Mutations in a minibinder against glutaredoxin

The starting design was a 73-residue minibinder, modelled with its second helix and part of its sheet lying against glutaredoxin from Candidatus Fermentithermobacillaceae bacterium.

Starting design: MRAEEILRKGKLLEKFRQDGKRHYIFLERDEKSGKYYIFLIREKDGRFELLAAKLVDNPEDGFYFLAEYLFNN

Target: MARIEITIMGSRKIKHRTGCCGSRTQEEVILGYIPSLYRRFGQRRISCRYLDIDDPGAQDYPEVVDAVRRKEISLPVALREGKVIFHGQGTLFKLPDYIQQELEAAGDAGLRTPPQSRREQGRGSE

The two are predicted to dock like this:
């Protein structure tokens, strides 16, 4: 079963004030946000991970890192299949609907052009 | 009162859908303080609800407040 895999790139060095009660890093906000995606969609259908721009794993996306550093796009950045799907402040708000649409399209794609035999998706799945 | 006034006077920053309901993030500068109000508004069946409002030093902080509000509620 193909799971939707999302990487959310952010930075632990970016801090935001939440009024008089203190500040949170962008890393902390994203790590707190990710469970909301799992609650909505389930870990069977999605996989979502945080990637810091300063972590070694960011080297897997050098063009994205360069674009952020040159300020052509801004963090947070959502990636799927190596491509930027959202960037900037609205990213976290736009992901749930994007994921929902992609999950629905995968169901439609399976109905319109079933790629193969009955082994791909259980007939009893809803 | 407040949602319809915000829709008329505020600056739309983001529009998104969650749980089948349209959501809007608006910004309004508070002239008295020089700070910004950020608003989260939900639309359902043609009705608009103000879900959260916060006075922040800059719009970026408002986005993160709203993200935490929305995804924890």
């Amino acid at each position: 079963m193909a799971r939707i895999e999302i990487t959310i790139m952010g930075s632990r060095k970016i801090k935001h004030r939440t009024g008089c009660c203190g500040s949170r890093t962008q890393e902390e906000v994203i790590l707190g946000y990710i469970p909301s995606l799992y609650r909505r969609f389930g870990q069977r259908r999605i996989s979502c991970r945080y990637l810091d721009i300063d972590d070694p794993g960011a080297q897997d996306y050098p063009e994205v890192v360069d674009a952020v550093r040159r300020k052509e796009i801004s963090l947070p950045v959502a990636l799927r299949e190596g491509k930027v799907i959202f960037h900037g402040q609205g990213t976290l708000f736009k992901l749930p609907d994007y994921i929902q649409q992609e999950l629905e399209a995968a169901g439609d794609a399976g109905l319109r052009t079933p790629p193969q035999s009955r082994r791909e998706q259980g007939r009893g799945s809803e | 009162m407040r949602a319809e006034e915000i829709l008329r006077k505020g600056k739309l920053l983001e529009k998104f859908r969650q749980d089948g309901k349209r959501h809007y993030i608006f910004l309004e500068r508070d002239e008295k303080s020089g700070k910004y109000y950020i608003f989260l508004i939900r639309e359902k069946d043609g009705r608009f609800e103000l879900l959260a409002a916060k006075l922040v030093d800059n719009p970026e902080d408002g986005f993160y407040f709203l993200a935490e509000y929305l995804f924890n509620n």

Binder residues F16, I25, F63, L66, A67, L70 and F71 formed a hydrophobic cluster around target F93. Nearby, binder E14, D19 and E68 made salt bridges to target K94, R40 and R24, respectively. All structures and binding outcomes here are computational estimates, and none was measured. Each design was built from and compared with the reference, the best design up to that point.

E14→K/F63→W changed the glutamate paired with target K94 and a helix 2 ring touching target Q89 and F93. Computed binding went down sharply, and the binder could not be placed reliably. Repulsion between lysines or crowding by tryptophan could have been responsible.

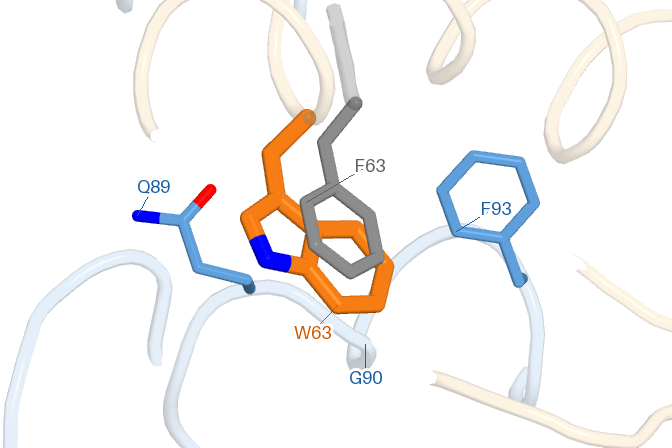
F63→W laid onto the reference pose, with the old side chain gray, the new one orange, and target Q89, G90 and F93 blue. Each close-up shows one of several predicted models, with close polar atoms joined by dashes; the description keeps to bonds found in a majority of the models.

F16→W enlarged a strand 1 ring that rested on target F93. The design ranked worse. Tryptophan touched target F93 and K94 and hydrogen-bonded to the F93 backbone, but binder L66 lost contact with F93, suggesting that the larger ring disturbed the cluster.

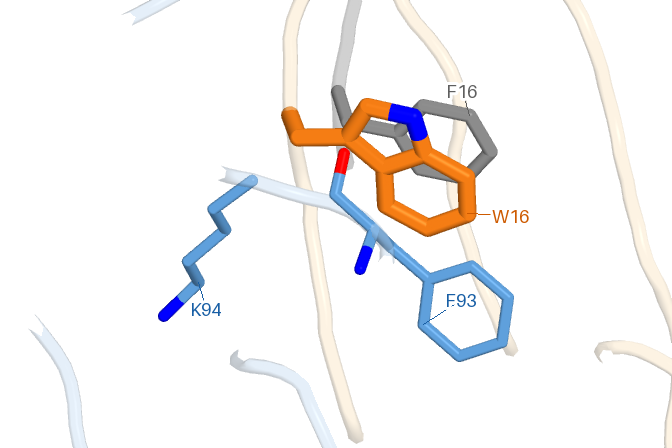
F16→W with target F93 and K94.

R17→F/D61→R replaced a strand 1 arginine lying against target D97 and a helix 2 aspartate hydrogen-bonded to the backbone of target R17. The pair was computed to be very unfavorable and gave no dependable complex. Placing one arginine beside another may have been costly, though the two mutations were not separated.

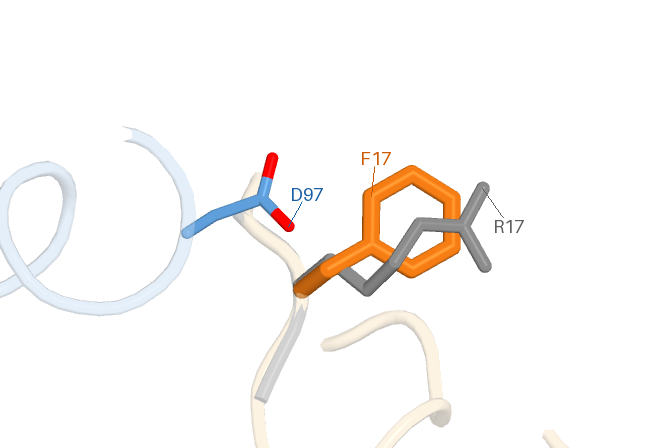
R17→F laid onto the reference pose, with target D97.

F63→S put a small polar side chain where the ring had met target Q89 and F93. It was predicted to diminish binding. The binder's placement became uncertain, plausibly because serine left a gap in the hydrophobic cluster.

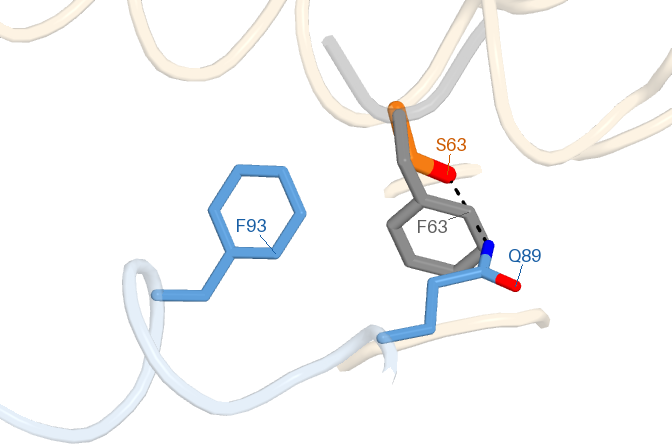
F63→S with target Q89 and F93.

Y64→F/Y69→F removed two hydroxyls from helix 2. Binder Y64 had touched target H16 and V29 and hydrogen-bonded to Q26, while binder Y69 had no consistent target contact. Computed binding went up, and this became the reference. Binder F64 lay against the same target residues, and binder D61 gained a hydrogen bond to target H16. A less polar ring may suit the surface near V29, but either mutation could account for the gain.

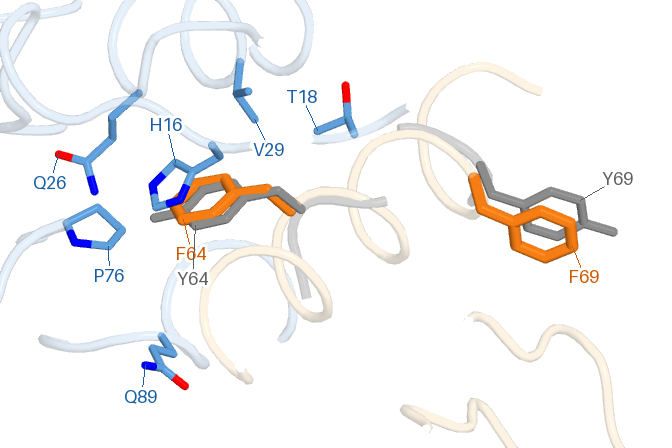
Y64→F/Y69→F with target residues including H16, Q26 and V29.

K15→N/L66→R altered a strand 1 lysine that grazed target K94 and a helix 2 leucine against target F93. The design ranked far worse, with no well-defined binding mode. Burying a charge in the cluster is a likely cause, although the asparagine may have contributed.

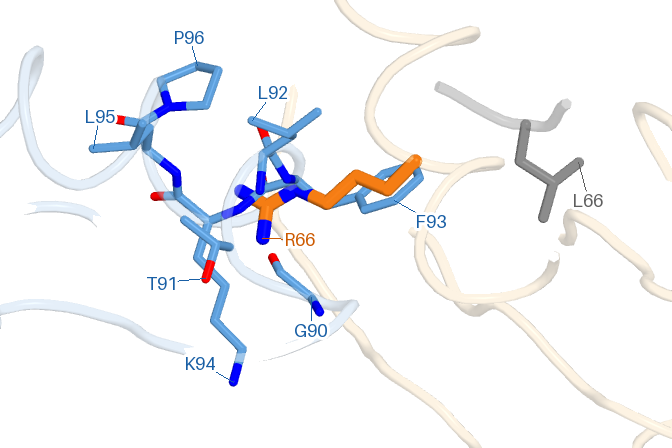
L66→R laid onto the reference pose, with target G90 through P96.

I25→L shifted the branch point of a strand 2 side chain touching target F93. The result was expected to be a much weaker binder and could not be positioned with confidence. Isoleucine's shape and its preference for strands may both matter here.

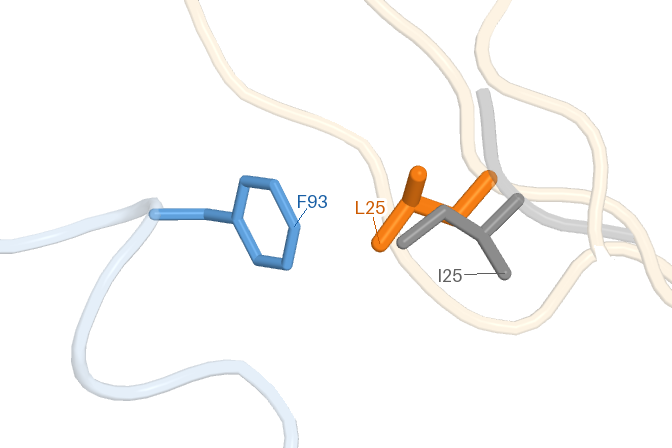
I25→L with target F93.

E68→I removed a helix 2 carboxylate that hydrogen-bonded to target T18 and paired with R24. It was computed to be unfavorable. Isoleucine touched target T18 and V29, and binder F71 gained contact with target S36, but these apparently did not repay the lost polar interactions.

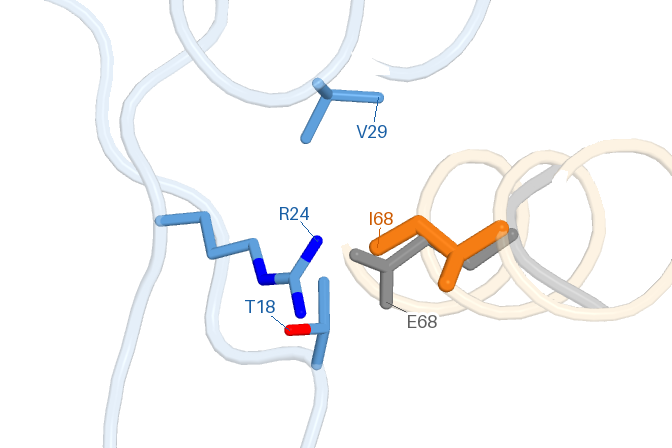
E68→I with target T18, R24 and V29.

L66→V shortened the leucine against target F93. Computed binding went down steeply, and no reliable arrangement emerged. Valine has less reach and is less suited to helices, either of which could have loosened the cluster.

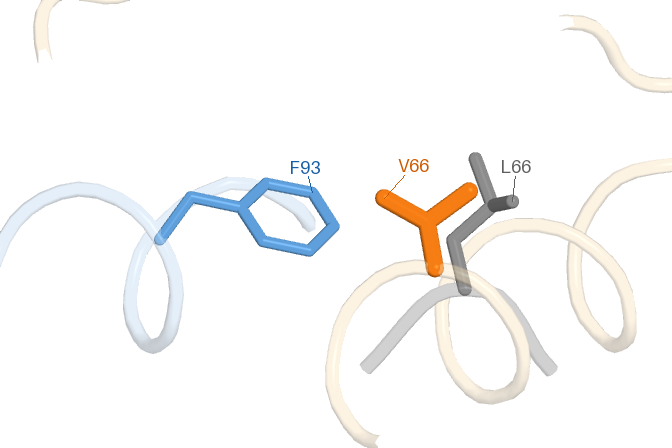
L66→V with target F93.

F39→Y added a hydroxyl to a strand 3 residue with no lasting target contact. The design ranked better and became the reference. Tyrosine made no steady contact either, so the interface contacts do not explain the gain.

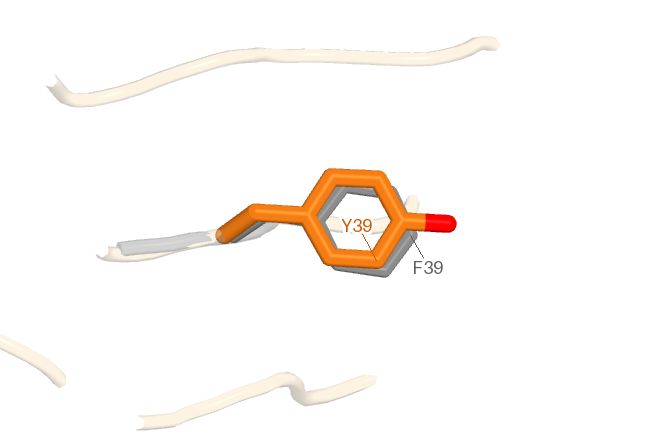
F39→Y, with no target residue close enough to be drawn.

R17→H changed the binder residue resting on target D97. It was predicted to diminish binding. Histidine kept that contact, but binder D19 lost its salt bridge to target R40, and binder F71 its backbone hydrogen bond to target R39. A long, positive side chain may hold this edge in place better.

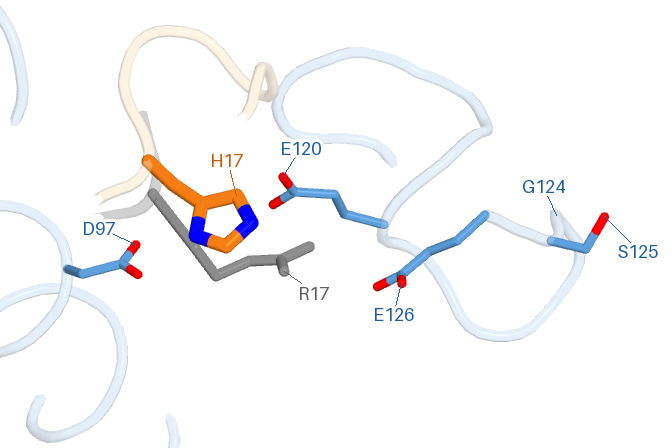
R17→H with target D97, E120 and G124 through E126.

E60→R reversed the charge of a helix 2 residue touching target Q89. The design ranked far worse. Arginine lay against target H16 instead, and its charge may have been unwelcome beside that basic target strand.

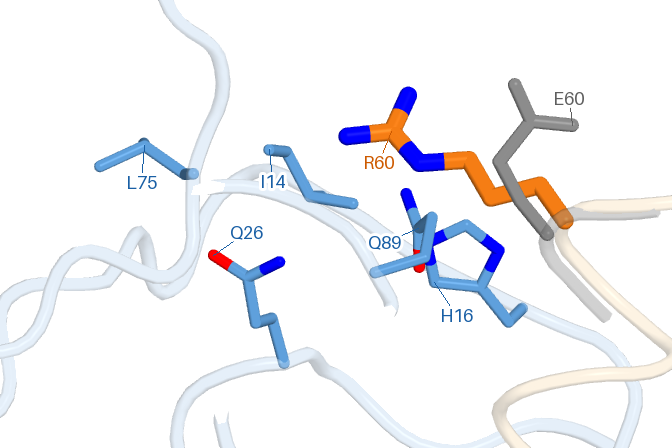
E60→R with target residues including H16, Q26 and Q89.

E14→R replaced the strand 1 glutamate that touched target G90 and paired with K94. This was computed to be strongly unfavorable, and the complex was poorly defined. An attraction had probably become a repulsion, as may also have happened with lysine here.

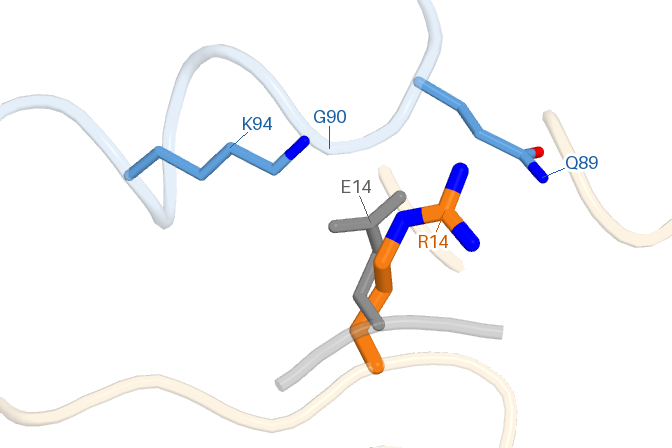
E14→R with target Q89, G90 and K94.

F71→I removed a helix 2 ring lying among target Y33, L92, F93 and P96, at a position with a backbone hydrogen bond to target R39. The design was expected to be a far weaker binder and had no trustworthy placement. Isoleucine presumably could not span this broad hydrophobic patch.

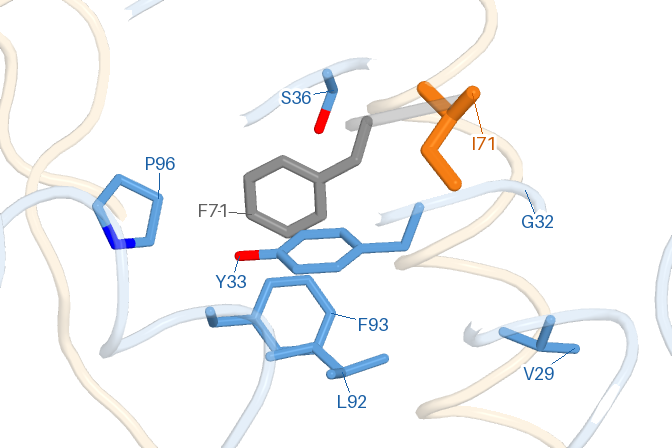
F71→I with target residues including Y33, L92, F93 and P96.

A67→V enlarged a small helix 2 residue that touched only target F93. It was predicted to boost binding and was carried into the reference. Valine reached target V29, Y33 and L92 as well as F93, probably filling spare room. Binder F64 traded contact with target Q26 for R24, while binder E60 and D61 stopped resting against target Q89 and H16, respectively.

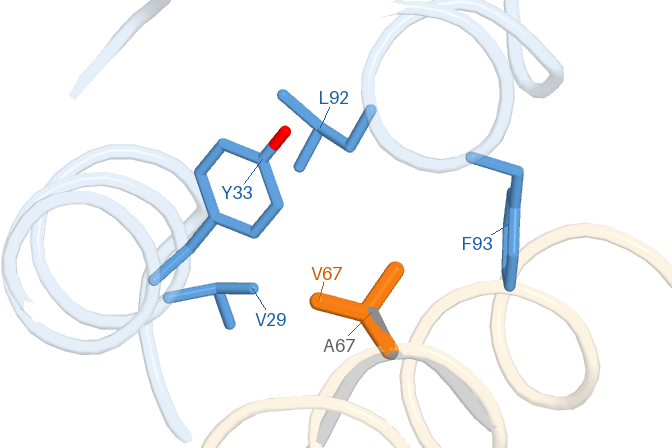
A67→V with target V29, Y33, L92 and F93.

K54→H changed a strand 4 residue without a regular target partner. Computed binding stayed about level, and the reference was retained. Histidine found no partner either, and the salt bridge from binder D57 to target R17 disappeared at no evident cost.

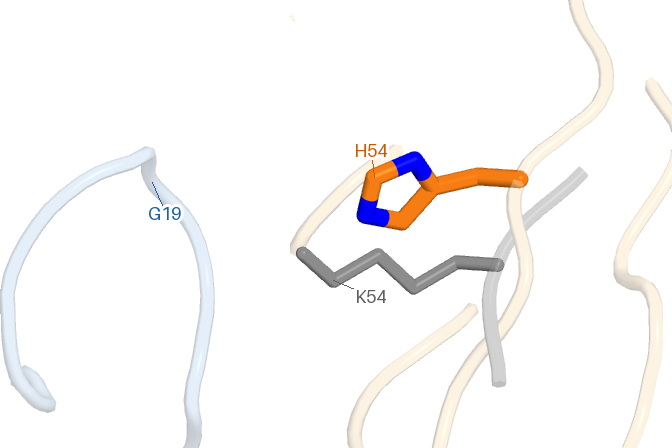
K54→H with target G19.

K15→L made the residue grazing target K94 hydrophobic. The design ranked worse. Leucine likewise only brushed K94, binder D61 regained contact with target H16, and the salt bridge of binder D57 was lost. Since K54→H had tolerated that loss, the contacts offer no clear explanation.

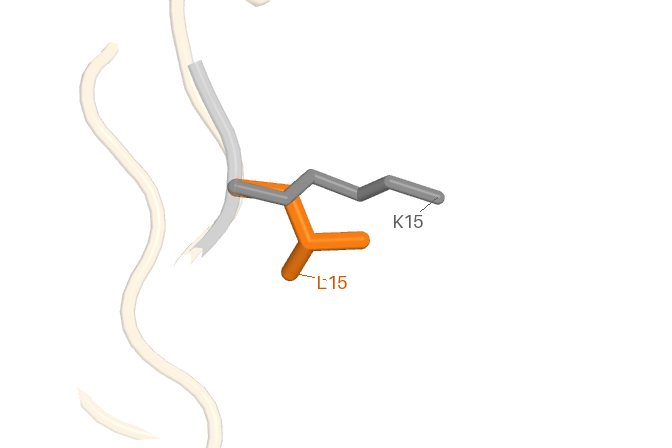
K15→L, with no target residue close enough to be drawn.

F63→Y added a hydroxyl to the ring against target Q89 and F93. The design ranked about the same and was not carried forward. Tyrosine kept the Q89 contact but not the one with F93, while binder F64 and E68 adjusted their contacts around target R24. A ring of similar size seems sufficient here.

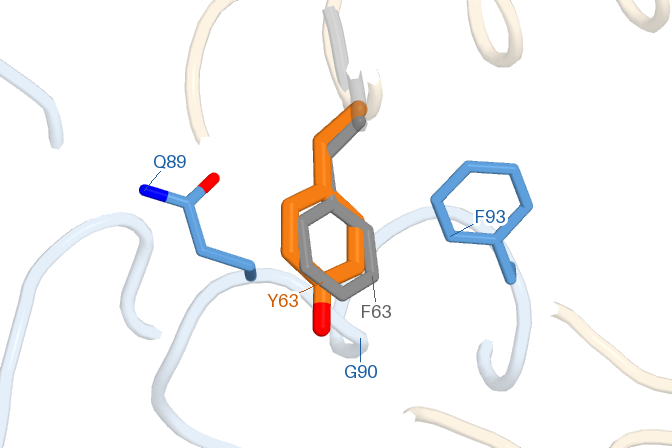
F63→Y with target Q89, G90 and F93.

F63→R/F64→Q replaced two rings, the first touching target Q89 and F93 and the second target H16, R17, T18, R24 and V29. Computed binding went down greatly. Arginine hydrogen-bonded to Q89 but left F93, glutamine kept only H16, T18 and V29, and binder V67 lost target Y33. New hydrogen bonds, including one from binder E14 to the backbone of target G90, apparently could not replace the aromatic packing, though neither mutation was tested alone.

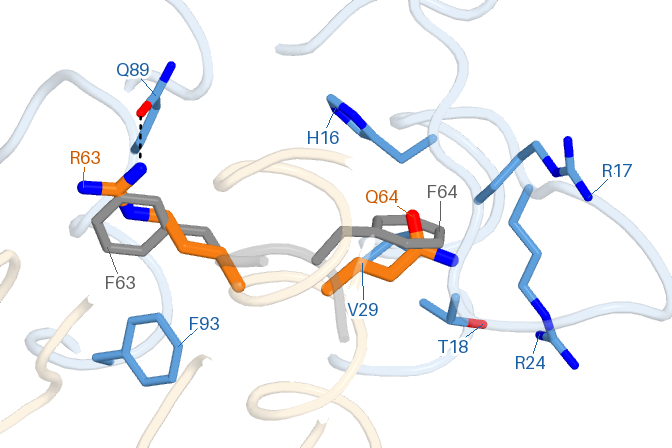
F63→R/F64→Q with target H16, R17, T18, R24, V29, Q89 and F93.

The best design overall carried F39→Y/Y64→F/A67→V/Y69→F. It ranked far better than the start, and its interface was predicted with confidence.

Final design: MRAEEILRKGKLLEKFRQDGKRHYIFLERDEKSGKYYIYLIREKDGRFELLAAKLVDNPEDGFFFLVEFLFNN

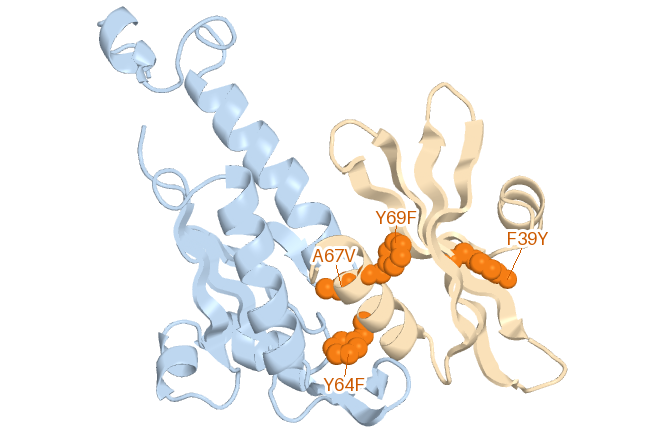
The final complex, with the target pale blue, the binder pale orange and the side chains that differ from the start as orange spheres.

The predictions favor a binder that fits closely around target F93, using F16, I25, L66, V67, L70 and F71, with phenylalanine or tyrosine at position 63. Valine at 67 and a full ring at 71 extend this surface toward target Y33, while binder F64 covers target H16 and V29. F64 was favored together with binder F69, which, like Y39, made no steady target contact. Around the cluster, the predictions favor acidic binder residues at 14 and 68 facing target K94 and R24, glutamate at 60, and arginine at 17 beside target D97. Binder D19 and D61 add modelled polar contacts, though neither was tested alone. The predictions argue against positive charge at 14 or 60, small or charged replacements in the hydrophobic cluster, a larger ring at 16, and even modest reshaping at 25 or 66.